A binder at this site has to cover exposed hydrophobic side chains on a set of β-strands while also accommodating the lysines and arginine around them. The target is a META domain-containing protein, the putative heat shock protein HslJ of Campylobacter avium, and the binder is a nanobody. All structures and binding outcomes here come from computation, not experiment.

Target sequence: MLKKLTLCLFALLFITSCAKNTSELSSEKEKSVLATYELSVMKINNKSIKVPKGFEIILFDDNTLSYKGCNVGFGSYQKSDSEISVQISGLTRKMCEKNLMDLENTFVGAFRGEFKTQTSGKNISFINKNSNFFFNILEK

Starting nanobody: QVQLQESGGGLVQAGGSLRLSCAASGSTKRIYGMGWYRQAPGKQREFVAISLTRITDYAGSVKGRFTISRDNAKNTVYLQMNSLEPEDTAVYYCNVFLPSFEYWGQGTQVTVSA

Predicted complex (target, then binder):
């Protein structure tokens, strides 16, 4: 049964047409930053992990996010008053120091799905059953 | 689909400069980021630089010498490579990120002679 190969061939054939220059109005306007959060502590299954400076997420007004840590990545979120749903969809594949790679893998592996949010002063926490992420709110 | 076309590679003496370009065409309105990787003969493909909204990043070996930039109106990413060294010799691949897909270009050869 070679149906998977047939699907791939059909997908390739449909890629050949680029005759339409759909000139979307080129947006010179960049999306606006809503928030920048620097990760300081992760608590995963009741184990606290301190995070060195430089691990950040940036939330944009179009419900996308950017991530910077050892690697950089992108994703999406949906936020309400006291809840946020997050997903990191892609990540660069830079080789970093093992400790930083381990921290990043732990973060990215747990930083997904739905969280309750709690804001206090210049701090915000994302909390669910297994994970608590503590962020410093960076001003822009 | 997205199609990527790299250009600007070539032969240059050590200490010289090159500028690579990569133009994206097709269904480009949801490109989150554009970047560059490279692969020398016999080595694994390695990260060079990326441009996301409000974030740029570089491999340590190129930081300070290479600069990534984007022209979002043209869906084009550039890599300005200054102070080139023989160790920069590689095929340079353009890369773009969309929500569910990652696309790669065909690559452009950069050769730095001593």
């Amino acid at each position: 049964m070679l149906k998977k190969l047939t699907l791939c061939l059909f997908a390739l054939l449909f890629i050949t047409s680029c005759a339409k220059n759909t000139s979307e109005l080129s947006s010179e306007k960049e999306k606006s930053v809503l928030a920048t959060y620097e990760l300081s502590v992760m608590k995963i299954n009741n184990k606290s992990i301190k995070v060195p400076k430089g691990f950040e997420i940036i939330l944009f007004d179009d419900n996308t996010l950017s991530y910077k840590g050892c690697n950089v990545g992108f994703g999406s979120y949906q936020k309400s008053d006291s809840e946020i749903s997050v997903q990191i969809s892609g990540l660069t594949r830079k080789m970093c120091e093992k400790n930083l790679m381990d921290l990043e893998n732990t973060f990215v592996g747990a930083f997904r799905g739905e969280f309750k949010t709690q804001t206090s002063g210049k701090n915000i926490s994302f909390i669910n059953k297994n994970s608590n992420f503590f962020f410093n709110i960076l001003e822009k | 689909q997205v199609q990527l076309q790299e250009s600007g590679g070539g032969l240059v003496q050590a200490g010289g400069s090159l500028r690579l370009s990569c133009a994206a065409s097709g269904s480009t309105k949801r490109i989150y980021g554009m970047g560059w990787y490279r692969q020398a003969p016999g080595k694994q493909r390695e990260f060079v630089a990326i441009s996301l909204t409000r974030i740029t990043d570089y491999a340590g070996s190129v930081k300070g010498r290479f600069t990534i930039s984007r022209d979002n109106a043209k869906n084009t990413v550039y890599l300005q490579m200054n102070s080139l060294e023989p160790e920069d010799t590689a095929v340079y691949y353009c890369n773009v990120f969309l929500p569910s897909f990652e696309y790669w270009g065909q690559g452009t050869q950069v050769t730095v002679s001593a």

Numbering runs sequentially along each chain, with no antibody scheme. In the starting model, the binder's CDR2 lies across target F60, S66 and V72, its CDR1 and CDR3 meet target F74, and its framework reaches the target loop from T92 to K94. Each variant is built on the best design so far, called the reference.

## Positions 50, 56 and 99

I50->L, T56->Q and P99->S together: a far worse predicted binder. In the reference, I50 of CDR2 rests against target V72 and T92, nearby T56 has no stable contact, and P99 of CDR3 grazes target F74 and S89. The variant cannot be placed reliably, so no substitution can be singled out. The starting design remains the reference.

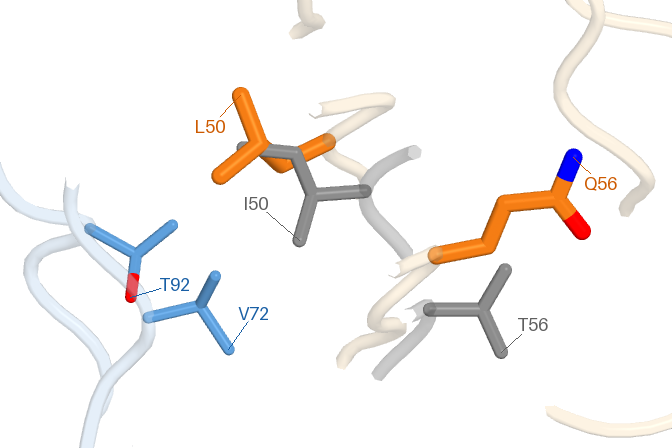
I50->L and T56->Q near target V72 and T92, with old side chains gray, new ones orange and target residues blue. Each close-up shows one of several predicted models, with close polar atoms joined by dashes; the discussion ignores those that don't recur across predictions.

## Asparagine at 50

The sequence containing I50->N is predicted to bind more loosely and is dropped. Again there is no trustworthy pose. A polar amide is probably a poor replacement for the hydrocarbon that covers target V72 and T92.

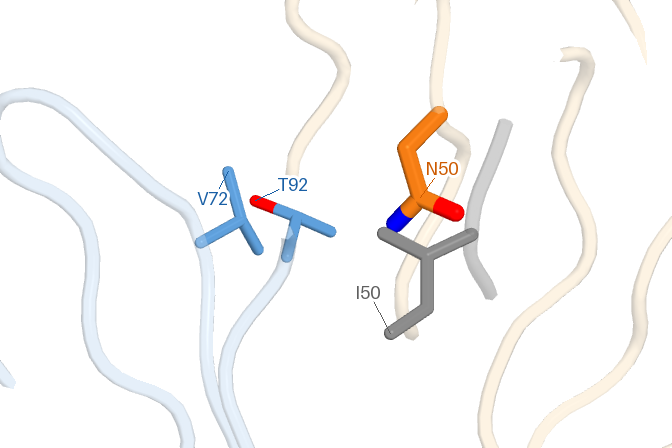
I50->N near target V72 and T92.

## Methionine at 97

With F97->M, the binder is predicted to hold the target much more firmly. This CDR3 position keeps its contact with target F74 and now also reaches G90 and L91, suggesting that a flexible hydrophobic chain follows the surface better than a rigid ring. Binder P99 settles against F74, and S100 forms a backbone hydrogen bond with target S89. In CDR2, R54 trades contact with target V33 for a hydrogen bond to the K31 backbone. This becomes the reference.

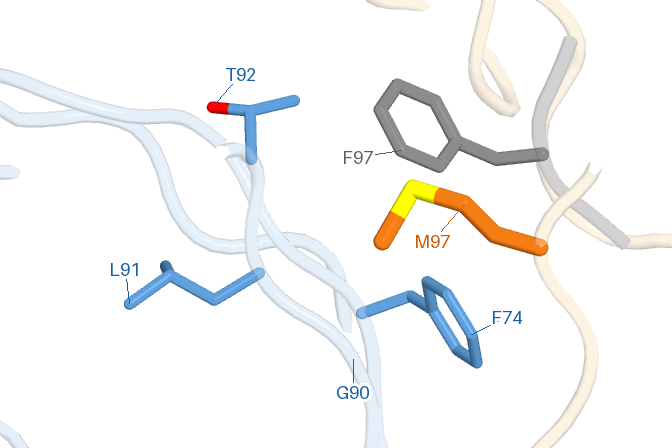
F97->M with target F74, G90, L91 and T92.

## Aspartate at 102

Looking at E102->D, the predicted binding verdict is neutral. Either acid at this CDR3 position forms a salt bridge with target R93, so the pairing apparently tolerates a shorter side chain. The reference keeps E102.

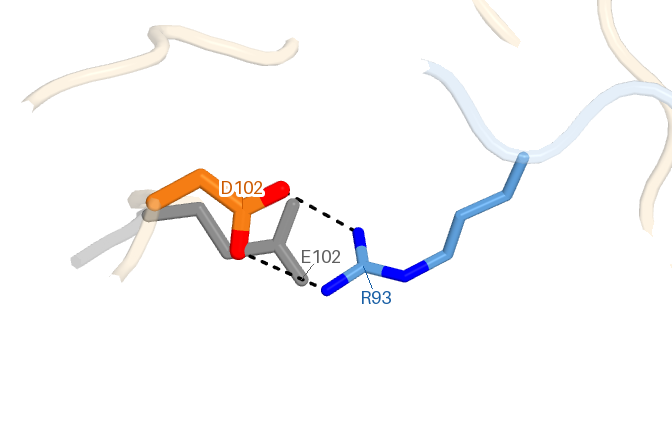
E102->D with target R93.

## Serine at 99

P99->S alone: essentially no change in predicted binding. Serine only brushes target F74 and S89, giving up proline's closer contact with F74, and binder S100 loses its backbone bond to S89. Neither interaction seems essential. P99 stays.

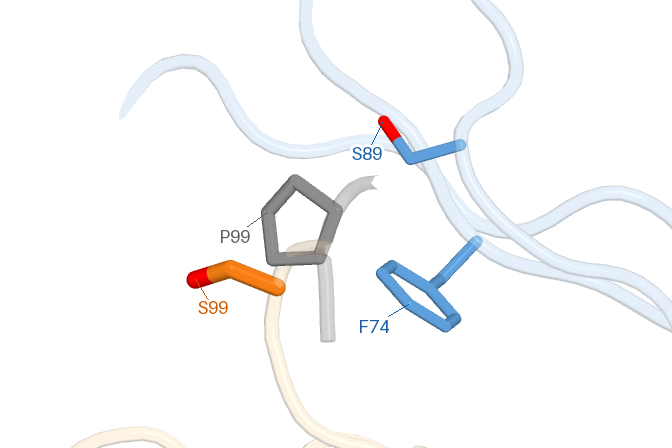
P99->S with target F74 and S89.

## Leucine at 100

The sequence containing S100->L is expected to bind about as tightly as the reference. The CDR3 backbone still bonds to target S89, and leucine adds packing against that residue. Covering a small polar side chain probably offers little reward, and S100 is retained.

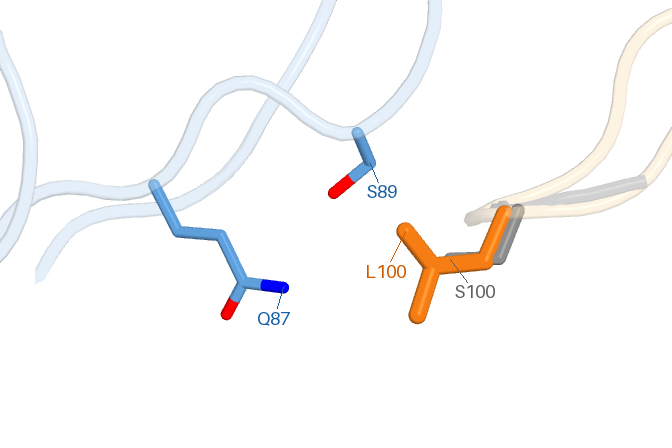
S100->L with target Q87 and S89.

## Positions 32, 52 and 98

With Y32->K, L52->F and L98->F, the binder is predicted to hold the target less firmly. In CDR1, lysine keeps tyrosine's contact with target F74 but loses T64. In CDR2, F52 extends beyond target V72 and G73 to F74, while position 98 in CDR3 remains peripheral. The pose shifts, and binder R54 loses a salt bridge to target E30. Crowding around F74 is one possibility, but the three effects cannot be separated. None is kept.

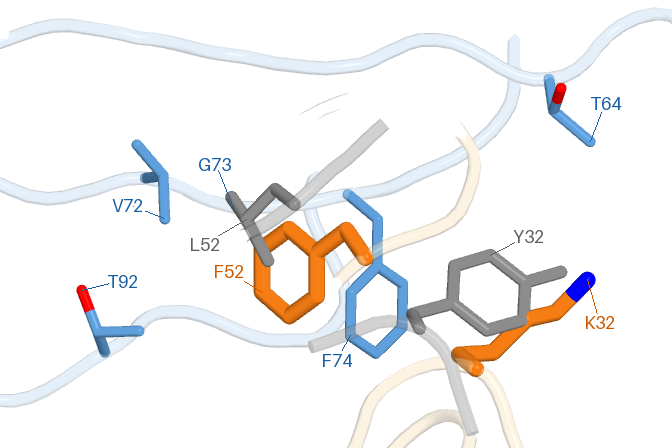
L52->F and Y32->K with target T64, V72, G73, F74 and T92.

## Arginine at 32

Looking at Y32->R, the predicted verdict is favorable, and this variant becomes the reference. Arginine stays against target F74 but leaves T64. Binder L52 gains contact with F74 as P99 loses it, and R54 loses its salt bridge to target E30. Arginine can pair favorably with an aromatic ring, but these contacts do not clearly explain the gain.

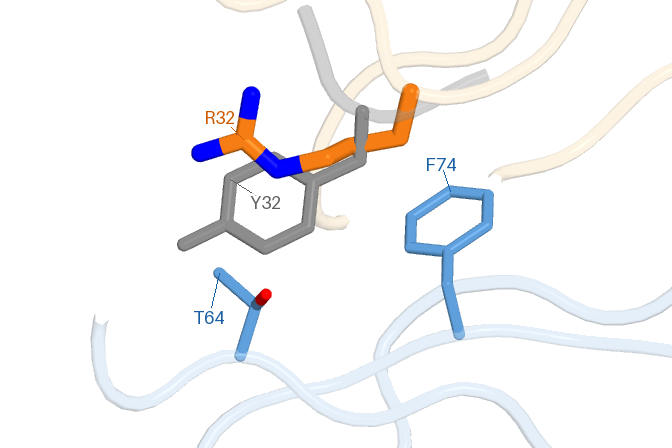
Y32->R with target T64 and F74.

## Lysine at 97

M97->K: a worse predicted binder. Lysine still touches target F74, but loses G90 and L91 and puts a positive charge near R93. Binder L52 leaves F74 and S100 loses its bond to target S89, although the R54 bridge to target E30 returns. Repulsion and poorer hydrophobic coverage are likely causes, so flexibility alone seems insufficient. M97 stays.

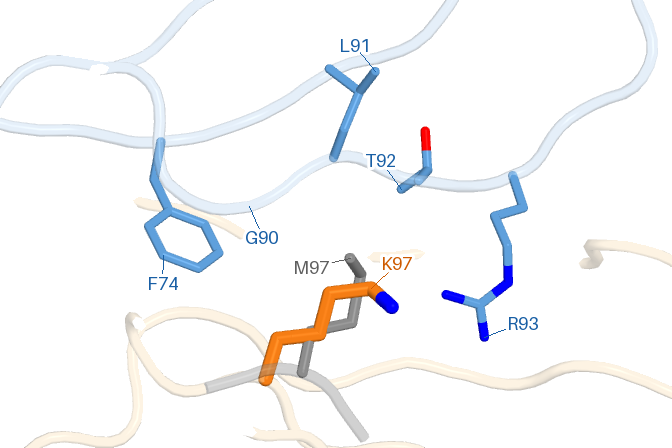
M97->K with target F74, G90, L91, T92 and R93.

## Positions 52, 53 and 98

The sequence containing L52->V, T53->P and L98->T is predicted to bind more tightly, and all three are carried forward. V52 retains target V72 while withdrawing from G73 and F74. P53, like the threonine before it, lies against target K31 and F60 with a backbone hydrogen bond to S66. T98 only skims F74.

Elsewhere, binder I50 gains contact with target V72 and I55 with Y67, while M97 loses G90 and S100 loses its bond to S89. A stiffer, better seated CDR2 could explain the result, but no single substitution can take the credit.

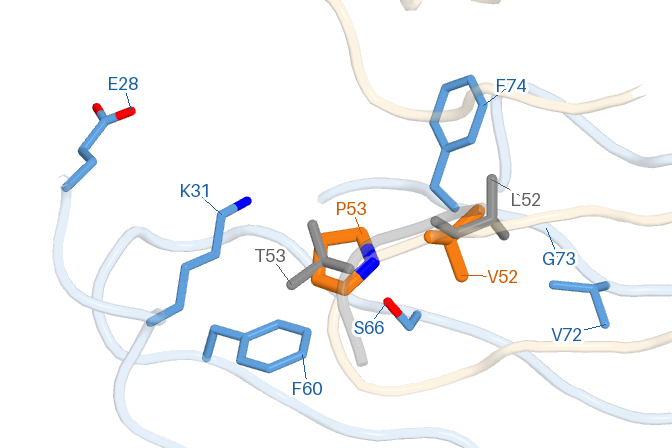
T53->P and L52->V with target residues including K31, F60, S66, V72 and F74.

## Positions 55, 98 and 99

With I55->L, T98->P and P99->S, the binder is expected to hold the target far less firmly. In CDR2, leucine keeps isoleucine's contacts with target I58, S66, Y67 and K68 but misses V72. P98 moves against target F74, S99 has no lasting contact, and binder F101 meets target R93. Meanwhile, the E102 salt bridge to R93 disappears, and binder P53 and R54 both let go of target K31.

P99->S was neutral on an earlier reference, which casts suspicion on the other two without proving either responsible. The reference stands.

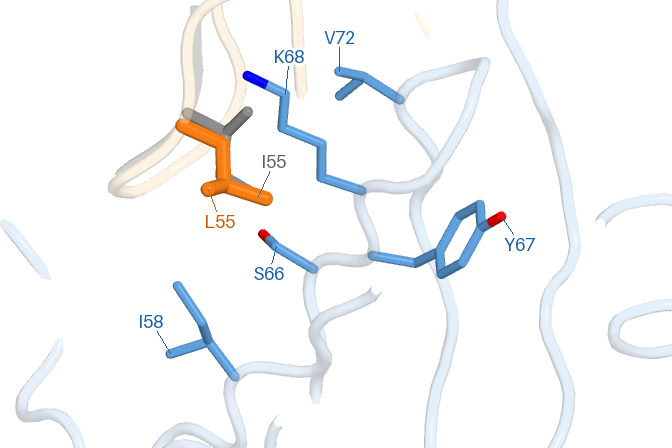
I55->L with target I58, S66, Y67, K68 and V72.

## Positions 32, 58 and 98

Looking at R32->K, Y58->A and T98->R together, the predicted verdict is neutral. Like arginine, K32 touches target F74 and sits near the similarly charged K31. At CDR2 position 58, a backbone hydrogen bond to target K94 gives way to a faint contact, and R98 remains peripheral. Binder P53 and R54 lose their hold on K31, while P99 regains target F74 and S100 its bond to S89. Gains and losses may cancel, and the reference is unchanged.

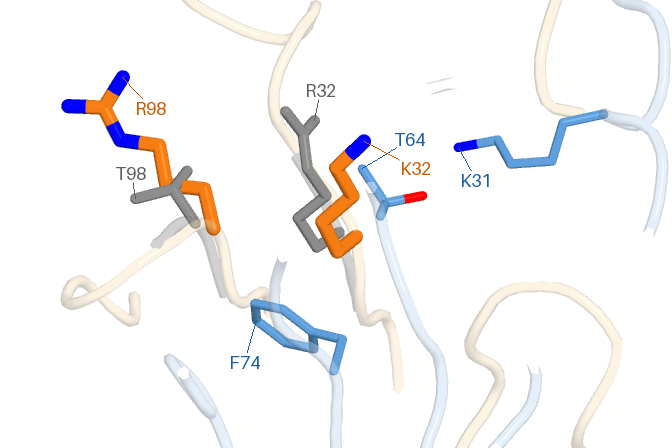
R32->K and T98->R with target K31, T64 and F74.

## Tyrosine at 53

P53->Y: a much worse predicted binder. Tyrosine hydrogen-bonds to target K31 and lies against K31, F60 and S66, but the backbone bond to S66 is gone. Although binder V52 gains target F74, R54 loses V33 and F60, and I55 loses I58. The large ring appears to disturb its CDR2 neighbors, so P53 stays.

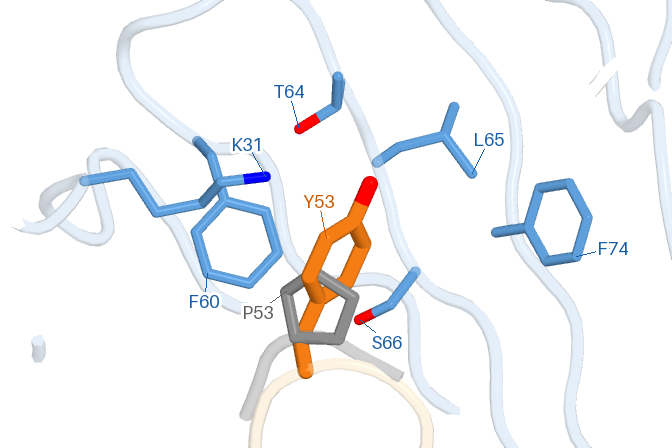
P53->Y with target residues including K31, F60 and S66.

## Serine at 55

The sequence containing I55->S is predicted to bind far more loosely. Isoleucine spans target I58, S66, Y67, K68 and V72, whereas serine merely grazes K68. Binder P53 also loses target K31, F60 and S66, suggesting that I55 anchors this part of the loop. New CDR3 interactions, M97 with target G90 and the P99 backbone with S89, do not compensate. I55 is retained.

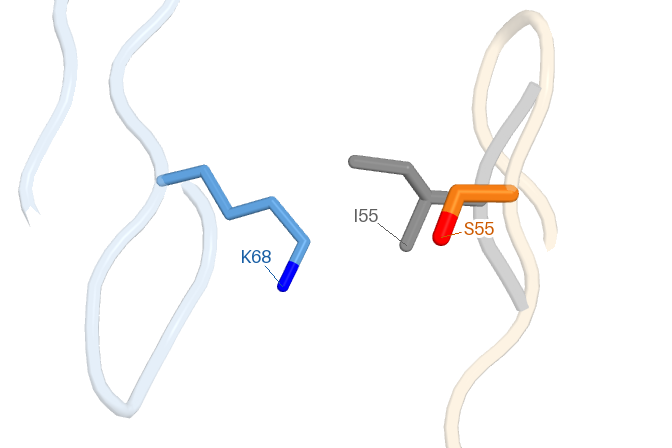
I55->S near target K68, with the old binder superimposed on the new pose.

## Methionine at 50

With I50->M, the binder is predicted to hold the target about as firmly. Methionine covers the same target residues, V72 and T92, though binder V52 slips off V72. Alongside the asparagine result, this suggests a need for hydrophobic character with some freedom in shape. The reference keeps I50.

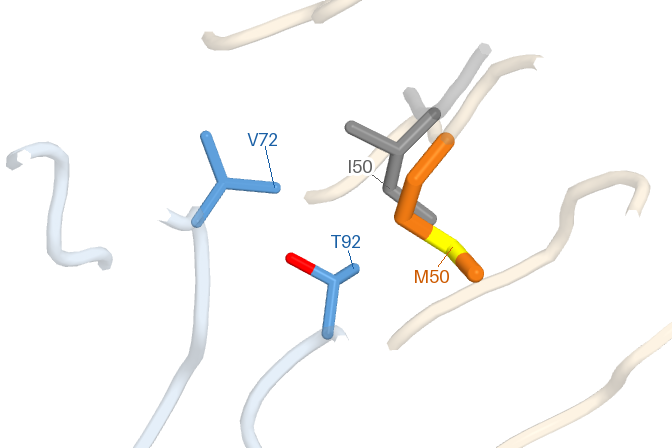
I50->M with target V72 and T92.

## Asparagine at 53

Looking at P53->N, the predicted verdict is unfavorable. Asparagine hydrogen-bonds to target K31 and S66 and still contacts F60. Binder V52 gains target F74 and R54 touches E30, but I55 loses Y67. As with tyrosine, added polar bonding does not help, perhaps because proline's compact, constrained shape matters more. P53 stays.

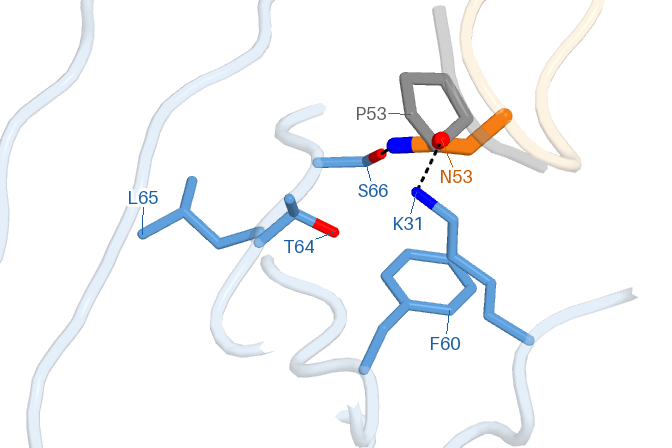
P53->N with target residues including K31, F60 and S66.

## What this target wants

The best design carries Y32->R, L52->V, T53->P, F97->M and L98->T. It has a confidently modelled interface and is predicted to bind far better than the start.

Final nanobody: QVQLQESGGGLVQAGGSLRLSCAASGSTKRIRGMGWYRQAPGKQREFVAISVPRITDYAGSVKGRFTISRDNAKNTVYLQMNSLEPEDTAVYYCNVMTPSFEYWGQGTQVTVSA

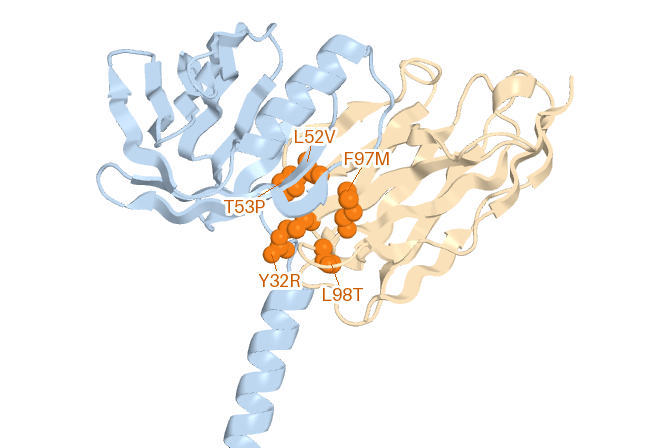
The final complex, with the target pale blue, the binder pale orange and side chains that differ from the start as orange spheres.

The predictions favor a closely fitting, largely hydrophobic CDR2: isoleucine at 55 across the target strands, isoleucine or methionine at 50 over target V72 and T92, and proline at 53 against target F60. Valine at 52 fits too, though it was tested only in combination. Beside target F74, they favor methionine at binder position 97 and arginine at 32.

At the charged rim, either acid at binder position 102 pairs with target R93, and binder D57 bridges to target K68 and K94. Binder Y37, F47 and R54 also contribute contacts but were never varied. The individual changes at 99 and 100 make little predicted difference.

The models argue against asparagine at 50, serine at 55, tyrosine or asparagine at 53, and lysine at 97, close to target R93. They give no reason to trade the fit of CDR2 for an extra hydrogen bond.